Engineer: The target is a CARD domain-containing protein from Percomorphaceae.

Target sequence: ELKSKGKENKQKDKNIHFVECHRAALINRVSETGAILDKLREKDLISDENYDNVRGFKTTRNQMREILKIVTTKKGKDALYEILKGMKSLRPLMSELQGSQ

Starting minibinder sequence: MKSIFEAIAENFLKFAKYASLEEIEIGKNMLISILKYIKKKANLSEDEIQDADDAITTIKIIVESLKENQ

Folding the sequences together gives this model.
């Protein structure tokens, strides 16, 4: 059976991380960036310098953009996803984004 | 409220899930060109311009992520 979809014979890396593929929605609709930053620092996923730099941006949209620039590893992105999933206030957004796949 | 630009990025994601990397690169270039044209020709507010730029950046990141996973 030919399982290739287009030119990628291996097809094992089609996954795009949730936080990357829904970047525009996260930037536009997440206001809880302070809490997210606190949790990232608690998990040692960002430095105190990064925490302070991101907090310096005046809008939550800019803060989320910077969080997504800093969190580049799979470990960090997985942690960010779990933080988002665990925040009660974000449950409607997270349900919407997961259902749009 | 989801903006039209946020929706464009979400629809690009749906396309990218089953397209080849070659098709994804072509689709990215075409869609980014269209978005840049809209920014020049439409009377967009500053917020709408930011939304369009977020969509452009998101599309680029999606493509780069797929390339890095190869």
């Amino acid at each position: 059976e030919l399982k290739s979809k287009g030119k990628e014979n291996k097809q094992k890396d089609k996954n795009i991380h949730f936080v990357e593929c829904h970047r525009a929605a996260l930037i536009n609709r997440v206001s809880e960036t302070g809490a997210i930053l606190d949790k990232l620092r608690e998990k040692d996923l960002i430095s105190d310098e990064n925490y302070d730099n991101v907090r310096g941006f005046k809008t939550t949209r800019n803060q989320m953009r910077e969080i997504l620039k800093i969190v580049t590893t799979k470990k960090g992105k997985d942690a960010l996803y779990e933080i988002l999933k665990g925040m009660k206030s974000l449950r409607p957004l997270m349900s919407e984004l997961q259902g749009s796949q | 409220m989801k903006s039209i630009f946020e929706a464009i990025a979400e629809n690009f994601l749906k396309f990218a899930k089953y397209a080849s990397l070659e098709e994804i690169e072509i689709g990215k270039n075409m869609l980014i060109s269209i978005l840049k044209y809209i920014k020049k020709k439409a009377n967009l507010s500053e917020d709408e311009i930011q939304d369009a730029d977020d969509a452009i950046t998101t599309i680029k990141i999606i493509v780069e992520s797929l390339k890095e996973n190869q």

All structures and outcomes here come from computation, not from experiment.

What does Leu13Tyr, in the binder's first helix, do?

Analyst: The mutant ranks far better and becomes the baseline. The starting design has no reliably predicted binding position, whereas this one settles with Tyr13 against target Ile16, Cys21 and His22. An aromatic ring plausibly suits that partly nonpolar patch, but without a dependable picture of the leucine, the source of the gain is uncertain.

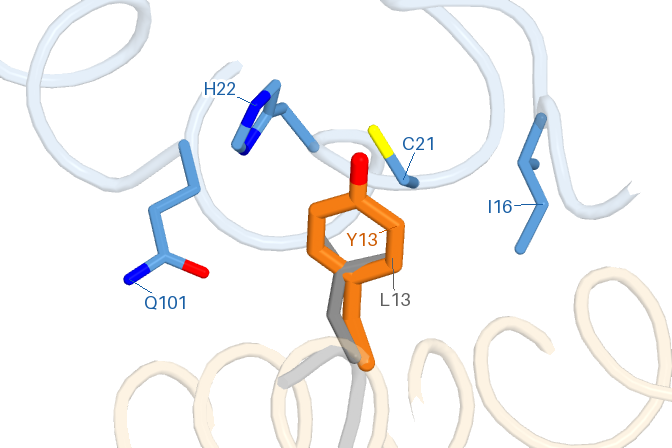
Leu13Tyr is shown with the old side chain in gray, the new one in orange, and target Ile16, Cys21, His22 and Gln101 in blue. Dashes in these pictures mark polar contacts in a single prediction; the text follows the consensus of the predictions, so the two can differ.

Engineer: How about Lys2Ile/Asp54Trp/Leu66Ile, in the N-terminal loop and third helix?

Analyst: It ranks far worse, so the baseline stays. Beforehand, binder Lys2 pairs with target Glu96, binder Asp54 forms salt bridges with target Arg23 and Arg65, and binder Leu66 rests on target Lys14 and Ile16. The mutant cannot be placed with confidence. Putting a bulky ring where an acid meets arginines is a likely cost, though the substitutions cannot be judged separately.

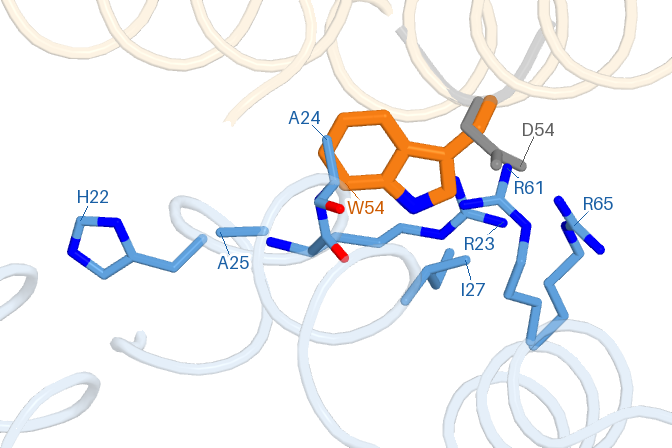
Asp54Trp is overlaid on the earlier design's pose, near target Arg23, Ile27, Arg61 and Arg65.

Engineer: And Ile61Tyr, in the third helix?

Analyst: The calculation strongly disfavors it. Binder Ile61 lies against target Glu20, and with tyrosine there, no convincing arrangement of the complex emerges. The site may lack room for a long, rigid ring, and isoleucine stays.

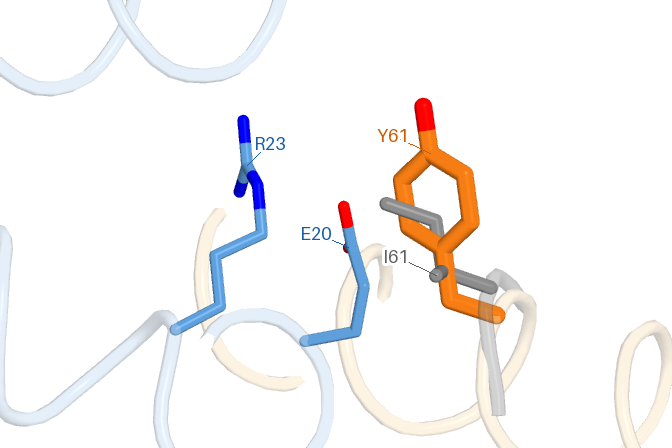
Ile61Tyr is shown beside target Glu20 and Arg23.

Engineer: What happens with Ser65Arg, a turn further along that helix?

Analyst: The modelled interface improves greatly, and this is the new baseline. Serine only grazes target Ile16 and Glu20, while arginine packs against both and forms a salt bridge with Glu20. Its reach and positive charge appear to outweigh both the nearby like charge of target Lys77 and the loss of packing between binder Tyr13 and target His22.

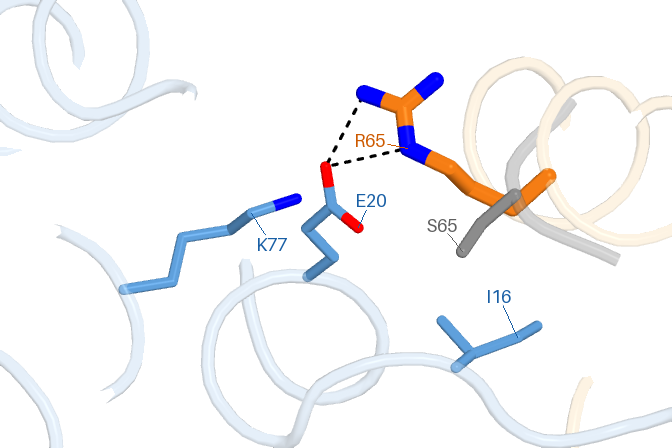
Ser65Arg appears with target Ile16, Glu20 and Lys77.

Engineer: Back in the first helix, how does Glu10Thr fare?

Analyst: This mutant is expected to be a much weaker binder and is dropped. Binder Glu10 hydrogen-bonds to target His22 and packs against it, whereas threonine, presumably too short, makes no lasting contact. The salt bridge from binder Lys2 to target Glu96 also goes. New hydrogen bonds, from binder Gln50 to target Arg61 and from binder Asn69 to the backbone of target Asp13, evidently do not compensate.

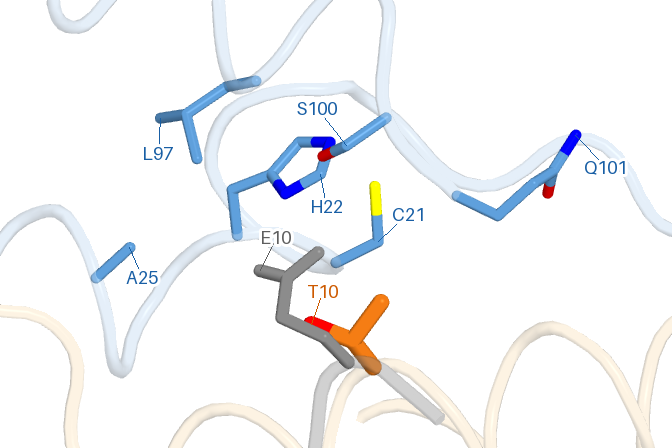
Glu10Thr is shown near target Cys21, His22, Ala25 and Ser100.

Engineer: What about Tyr18Thr, later in the same helix?

Analyst: The ranking is about the same, and the baseline keeps Tyr18. Neither side chain engages the target consistently, which probably explains why exchanging a large ring for a small polar group matters so little.

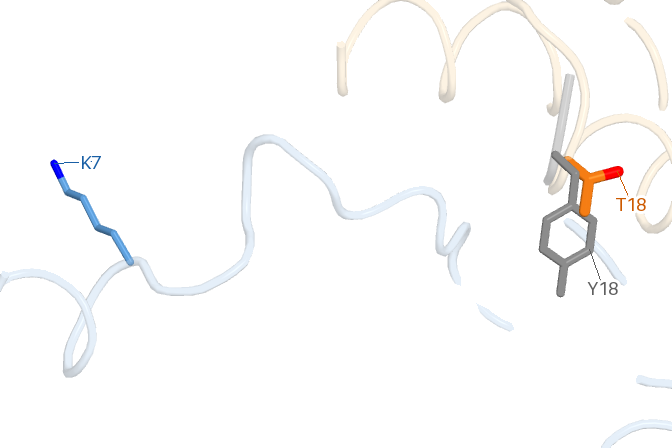
Tyr18Thr is drawn with target Lys7.

Engineer: What does the calculation make of Arg65Val in the binder's third helix?

Analyst: It ranks far worse, and arginine stays. The baseline's salt bridge to target Glu20 and packing on target Ile16 and Glu20 give way to a complex with no trustworthy geometry. Valine, like the original serine, is short and uncharged, which suggests that this position needs length, positive charge or both.

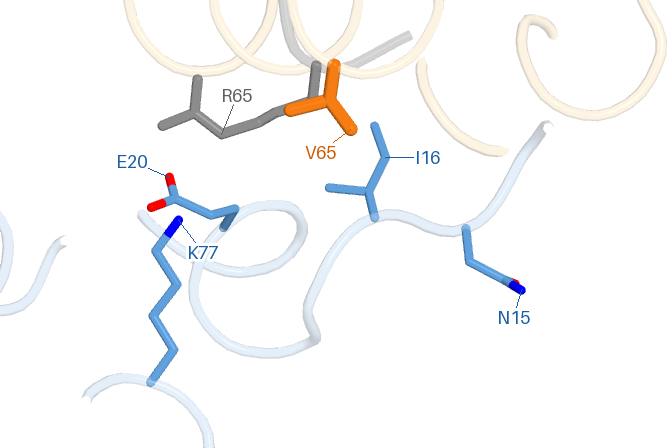
Arg65Val is shown with target Asn15, Ile16, Glu20 and Lys77.

Engineer: And Lys17Arg/Thr58Asp/Leu66Gly, across the first and third helices?

Analyst: The modelled interface deteriorates sharply, so none is kept. The binder shifts, and position 17 goes from brushing target Lys14, Ser100 and Gln101 to brushing target Gly6 and Asn9. Binder position 58 trades its hydrogen bond with target Arg23 for a salt bridge, while Gly66 gives up leucine's packing on target Lys14 and Ile16. Contacts from binder Met1, Lys2 and Glu6 to target Asn28, Glu96 and Ala25, respectively, also vanish. Glycine may loosen the helix too, but no single substitution can take the blame.

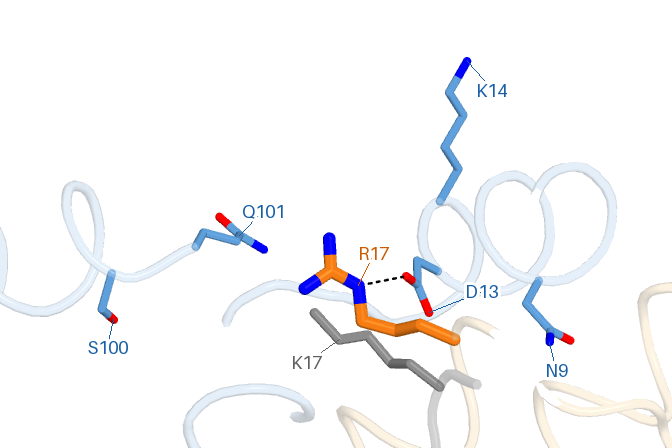
Lys17Arg appears with target Asn9, Lys14, Ser100 and Gln101.

Engineer: How does Tyr13Ala, in the first helix, compare with the baseline?

Analyst: It comes out roughly level, and Tyr13 is retained. Alanine still packs on target Cys21 but loses tyrosine's contact with target Ile16. The ring therefore seems dispensable in this baseline, and its packing alone does not explain the earlier gain. Perhaps leucine fits poorly here, or binder Arg65 now provides enough support.

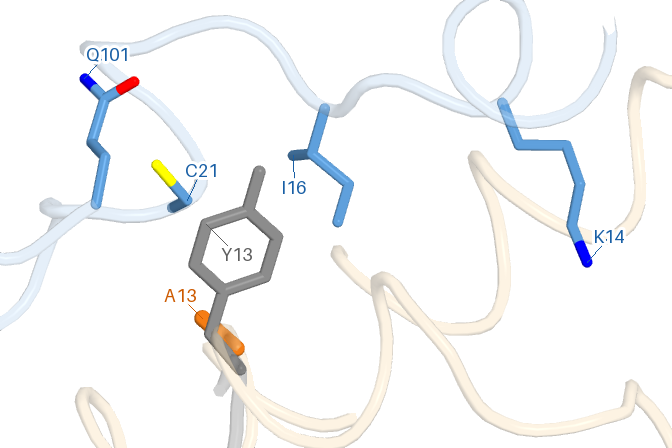
Tyr13Ala is shown beside target Lys14, Ile16, Cys21 and Gln101.

Engineer: What follows from reversing a charge in the N-terminal loop with Lys2Glu?

Analyst: Predicted binding is essentially unchanged, as is the baseline. Lysine's salt bridge to target Glu96 is replaced by glutamate packing on target Arg29. Binder Asn69 gains packing and a backbone hydrogen bond at target Asp13, while binder Met1 loses its hydrogen bond to target Asn28. These exchanges may balance, or the loop's contacts may simply count for little.

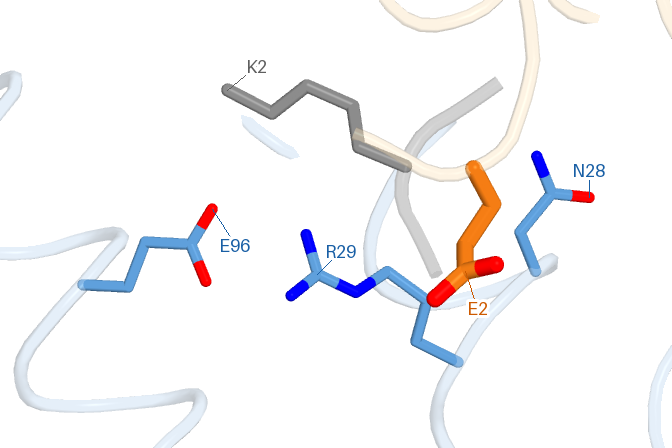
Lys2Glu is drawn with target Asn28, Arg29 and Glu96.

Engineer: What about Lys2Arg/Lys36Glu/Arg65Ser, in that loop and the second and third helices?

Analyst: That combination ranks worse and is set aside. Binder Arg2 loses the salt bridge to target Glu96 and lies against the like-charged target Arg29, and binder Met1 lets go of target Asn28. Position 36 has no stable contact either way. Binder Ser65 only skims target Ile16 and Glu20, without arginine's salt bridge. That loss fits the other results at position 65, although it is not isolated here.

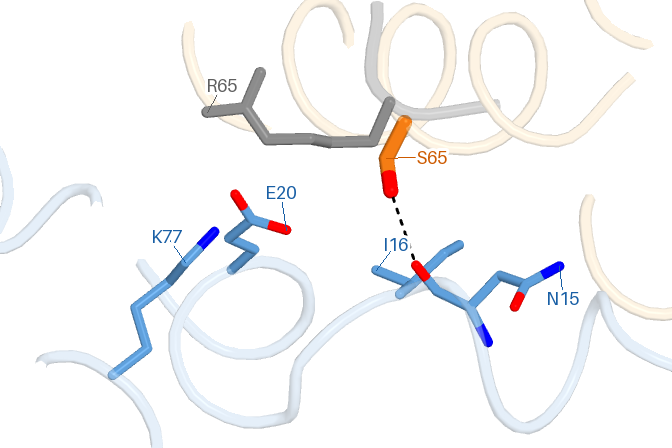
Arg65Ser appears with target Asn15, Ile16, Glu20 and Lys77.

Engineer: And Met1Asp, at the very start of the binder?

Analyst: The calculation has no real preference, so Met1 remains. Both residues make a backbone hydrogen bond to target Asn28, and a contact through the main chain would be expected to tolerate a different side chain.

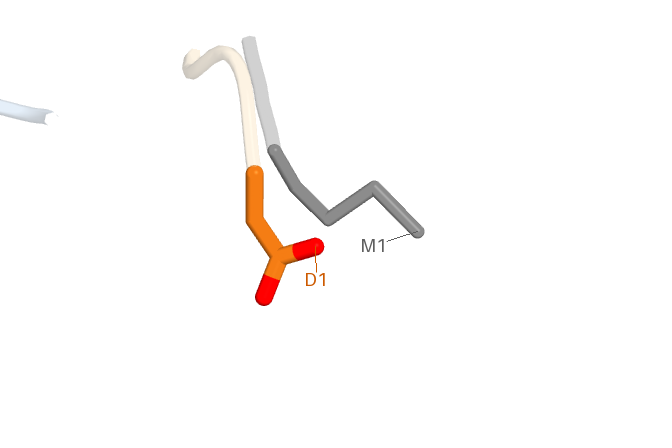
Met1Asp is shown with no target residue near enough to draw.

Engineer: How does Asp51Thr do in the third helix?

Analyst: It ranks about even with the baseline and is not adopted. Aspartate's salt bridge to target Arg61 gives way to glancing contacts with target Asn28 and Arg61. Meanwhile, binder Glu6 gains packing on target Asn28 and Arg29, and binder Lys14 on target Ser100. Either the salt bridge contributes little or the new packing offsets its loss.

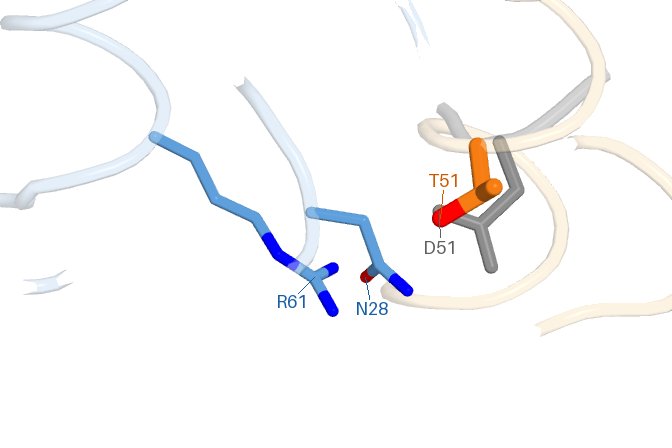
Asp51Thr is shown next to target Asn28 and Arg61.

Engineer: What is the result for Glu10Ser, in the first helix?

Analyst: The mutant is expected to be a weaker binder, so glutamate stays. Serine loses the hydrogen bond and packing with target His22 and finds no steady partner. As with threonine, its hydroxyl probably sits too close to the binder's backbone to span the gap.

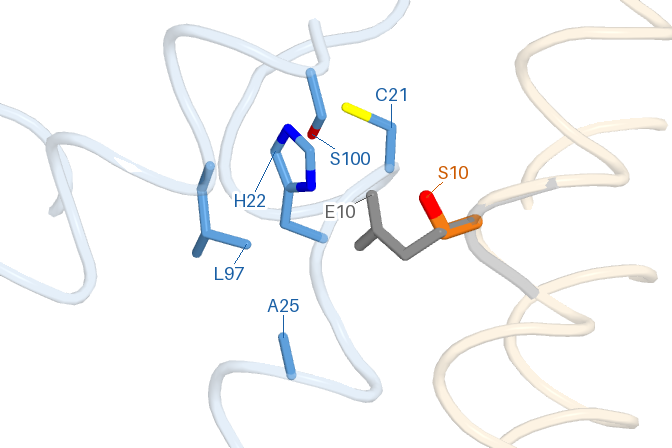
Glu10Ser is drawn near target Cys21, His22, Ala25 and Ser100.

Engineer: And an amide at that position, with Glu10Asn?

Analyst: It is heavily disfavored, and the baseline holds. Asparagine makes only faint contact with target His22 and Ser100, in place of glutamate's hydrogen bond and packing. Hydrogen bonds appear from binder Tyr13 to the backbone of target Lys14 and from binder Gln50 to target Arg61, without rescuing it. Polarity alone seems insufficient, but threonine, serine and asparagine are all both shorter and neutral, so reach and charge cannot be told apart.

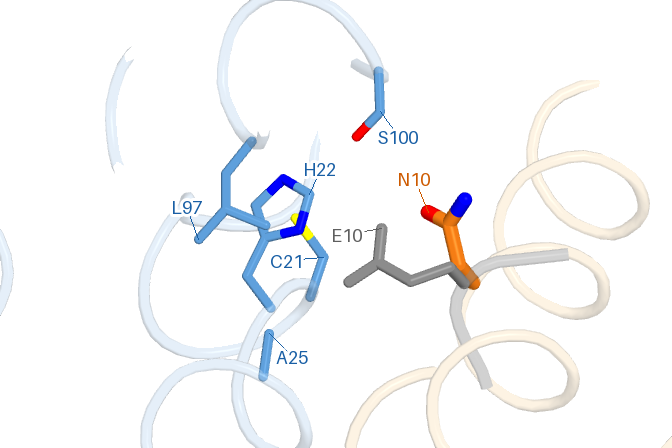
Glu10Asn appears with target Cys21, His22, Ala25 and Ser100.

Engineer: What does Asp54Ser do in the third helix?

Analyst: The modelled interface deteriorates severely, and Asp54 is kept. In the baseline, it forms salt bridges with target Arg23, Arg61 and Arg65 and packs on target Ile27. Serine preserves the backbone hydrogen bond to target Arg23, packs on target Ala24 and hydrogen-bonds to target Arg65, but the salt bridges are gone. This single substitution suggests that a neutral hydroxyl cannot replace a negative charge among these arginines.

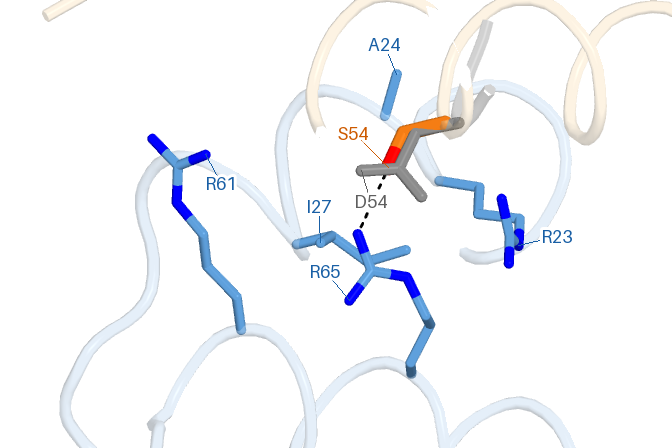
Asp54Ser is shown among target Arg23, Ala24, Ile27, Arg61 and Arg65.

Engineer: How about Glu6Val/Ile24Val/Asn69Gln, one substitution in each helix?

Analyst: This mutant ranks better and becomes the baseline. Binder Val6 keeps glutamate's packing on target Ala24 and Ala25, packs on target Asn28 instead of hydrogen-bonding to it, and gives up the salt bridge to target Arg29. Binder position 24 loses a marginal contact with target Lys14. Binder Gln69 hydrogen-bonds to the backbone of target Asn15, a residue the shorter asparagine hardly reaches.

Elsewhere, binder Asp51 gains a hydrogen bond to target Asn28, while binder Met1 and Lys2 lose their bonds to target Asn28 and Glu96. Valine may suit the nonpolar alanine patch and glutamine's extra length may help, but the credit cannot be divided.

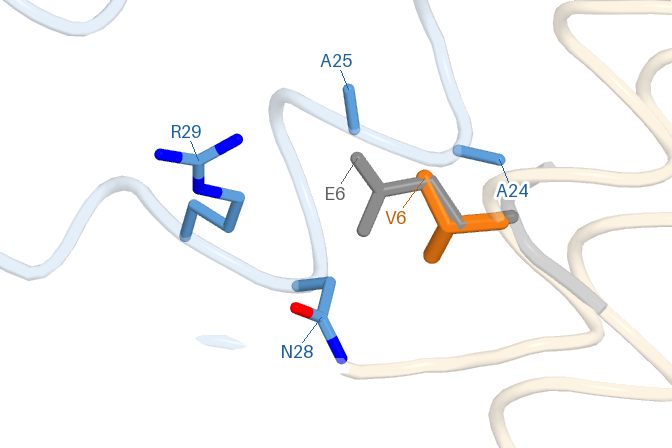
Glu6Val is drawn with target Ala24, Ala25, Asn28 and Arg29.

Engineer: And Ala9Val/Asp54Arg/Leu66Lys, in the first and third helices?

Analyst: A much weaker binder is expected, and the baseline stands. Beforehand, binder Ala9 just reaches target Ala24, binder Asp54 pairs with target Arg23 and Arg65, and binder Leu66 rests on target Ile16. Afterward, the prediction finds no dependable placement. Repulsion between binder Arg54 and the target's arginines is a reasonable suspect, though crowding at position 9 or a charge at position 66 could contribute.

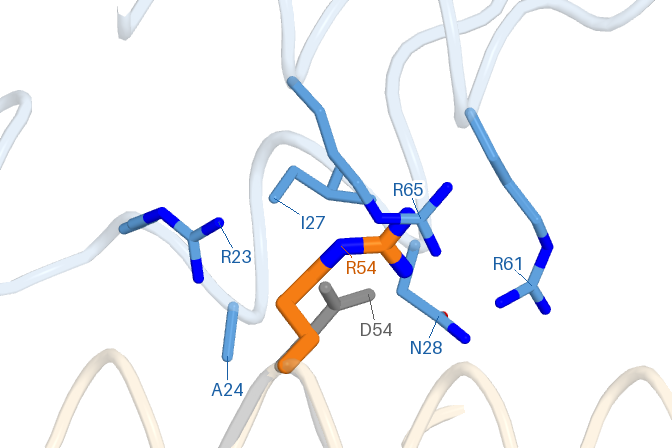
Asp54Arg is overlaid on the earlier design's pose, near target Arg23, Ile27, Arg61 and Arg65.

Engineer: Which design comes out best overall?

Analyst: The one carrying Glu6Val/Leu13Tyr/Ile24Val/Ser65Arg/Asn69Gln. It ranks far better than the start, and its interface is predicted with confidence.

Final sequence: MKSIFVAIAENFYKFAKYASLEEVEIGKNMLISILKYIKKKANLSEDEIQDADDAITTIKIIVERLKEQQ

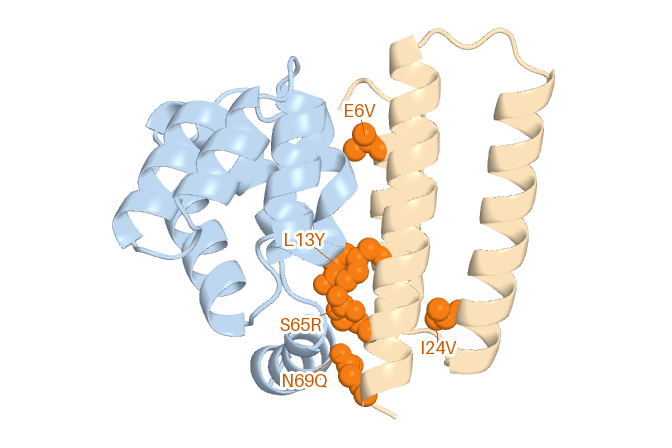
The whole final complex is shown with the target in pale blue, the binder in pale orange, and side chains that differ from the start as orange spheres.

Engineer: What does this target want from a binder?

Analyst: The predictions favor a binder whose first and third helices present well-placed charges with packing around them. The clearest preferences are an acid at position 54 facing target Arg23 and Arg65, a long positive side chain at position 65 reaching target Glu20, and glutamate at position 10 reaching target His22.

Around these, binder Tyr13, Ile62 and Leu66 cover target Ile16, although alanine does about as well at position 13. Binder Ile61 lies on target Glu20, and binder Thr57 and Thr58 on target Arg23. Of these, positions 57, 58, 62 and 66 are never varied alone, so their importance is inferred from contacts. Valine at position 6, against target Ala24 and Ala25, and glutamine at position 69, reaching the backbone of target Asn15, are favored as part of a combination. Binder positions 1, 2, 18 and 51 tolerate the single substitutions tried.

The calculation disfavors removing the negative charge at position 54, placing shorter neutral residues at 10 or 65, and putting tyrosine at 61. It also gives no reason to collect salt bridges indiscriminately: those to target Glu96 and Arg29 appear expendable, while those made by binder Asp54 and Arg65 are the ones the predictions favor keeping.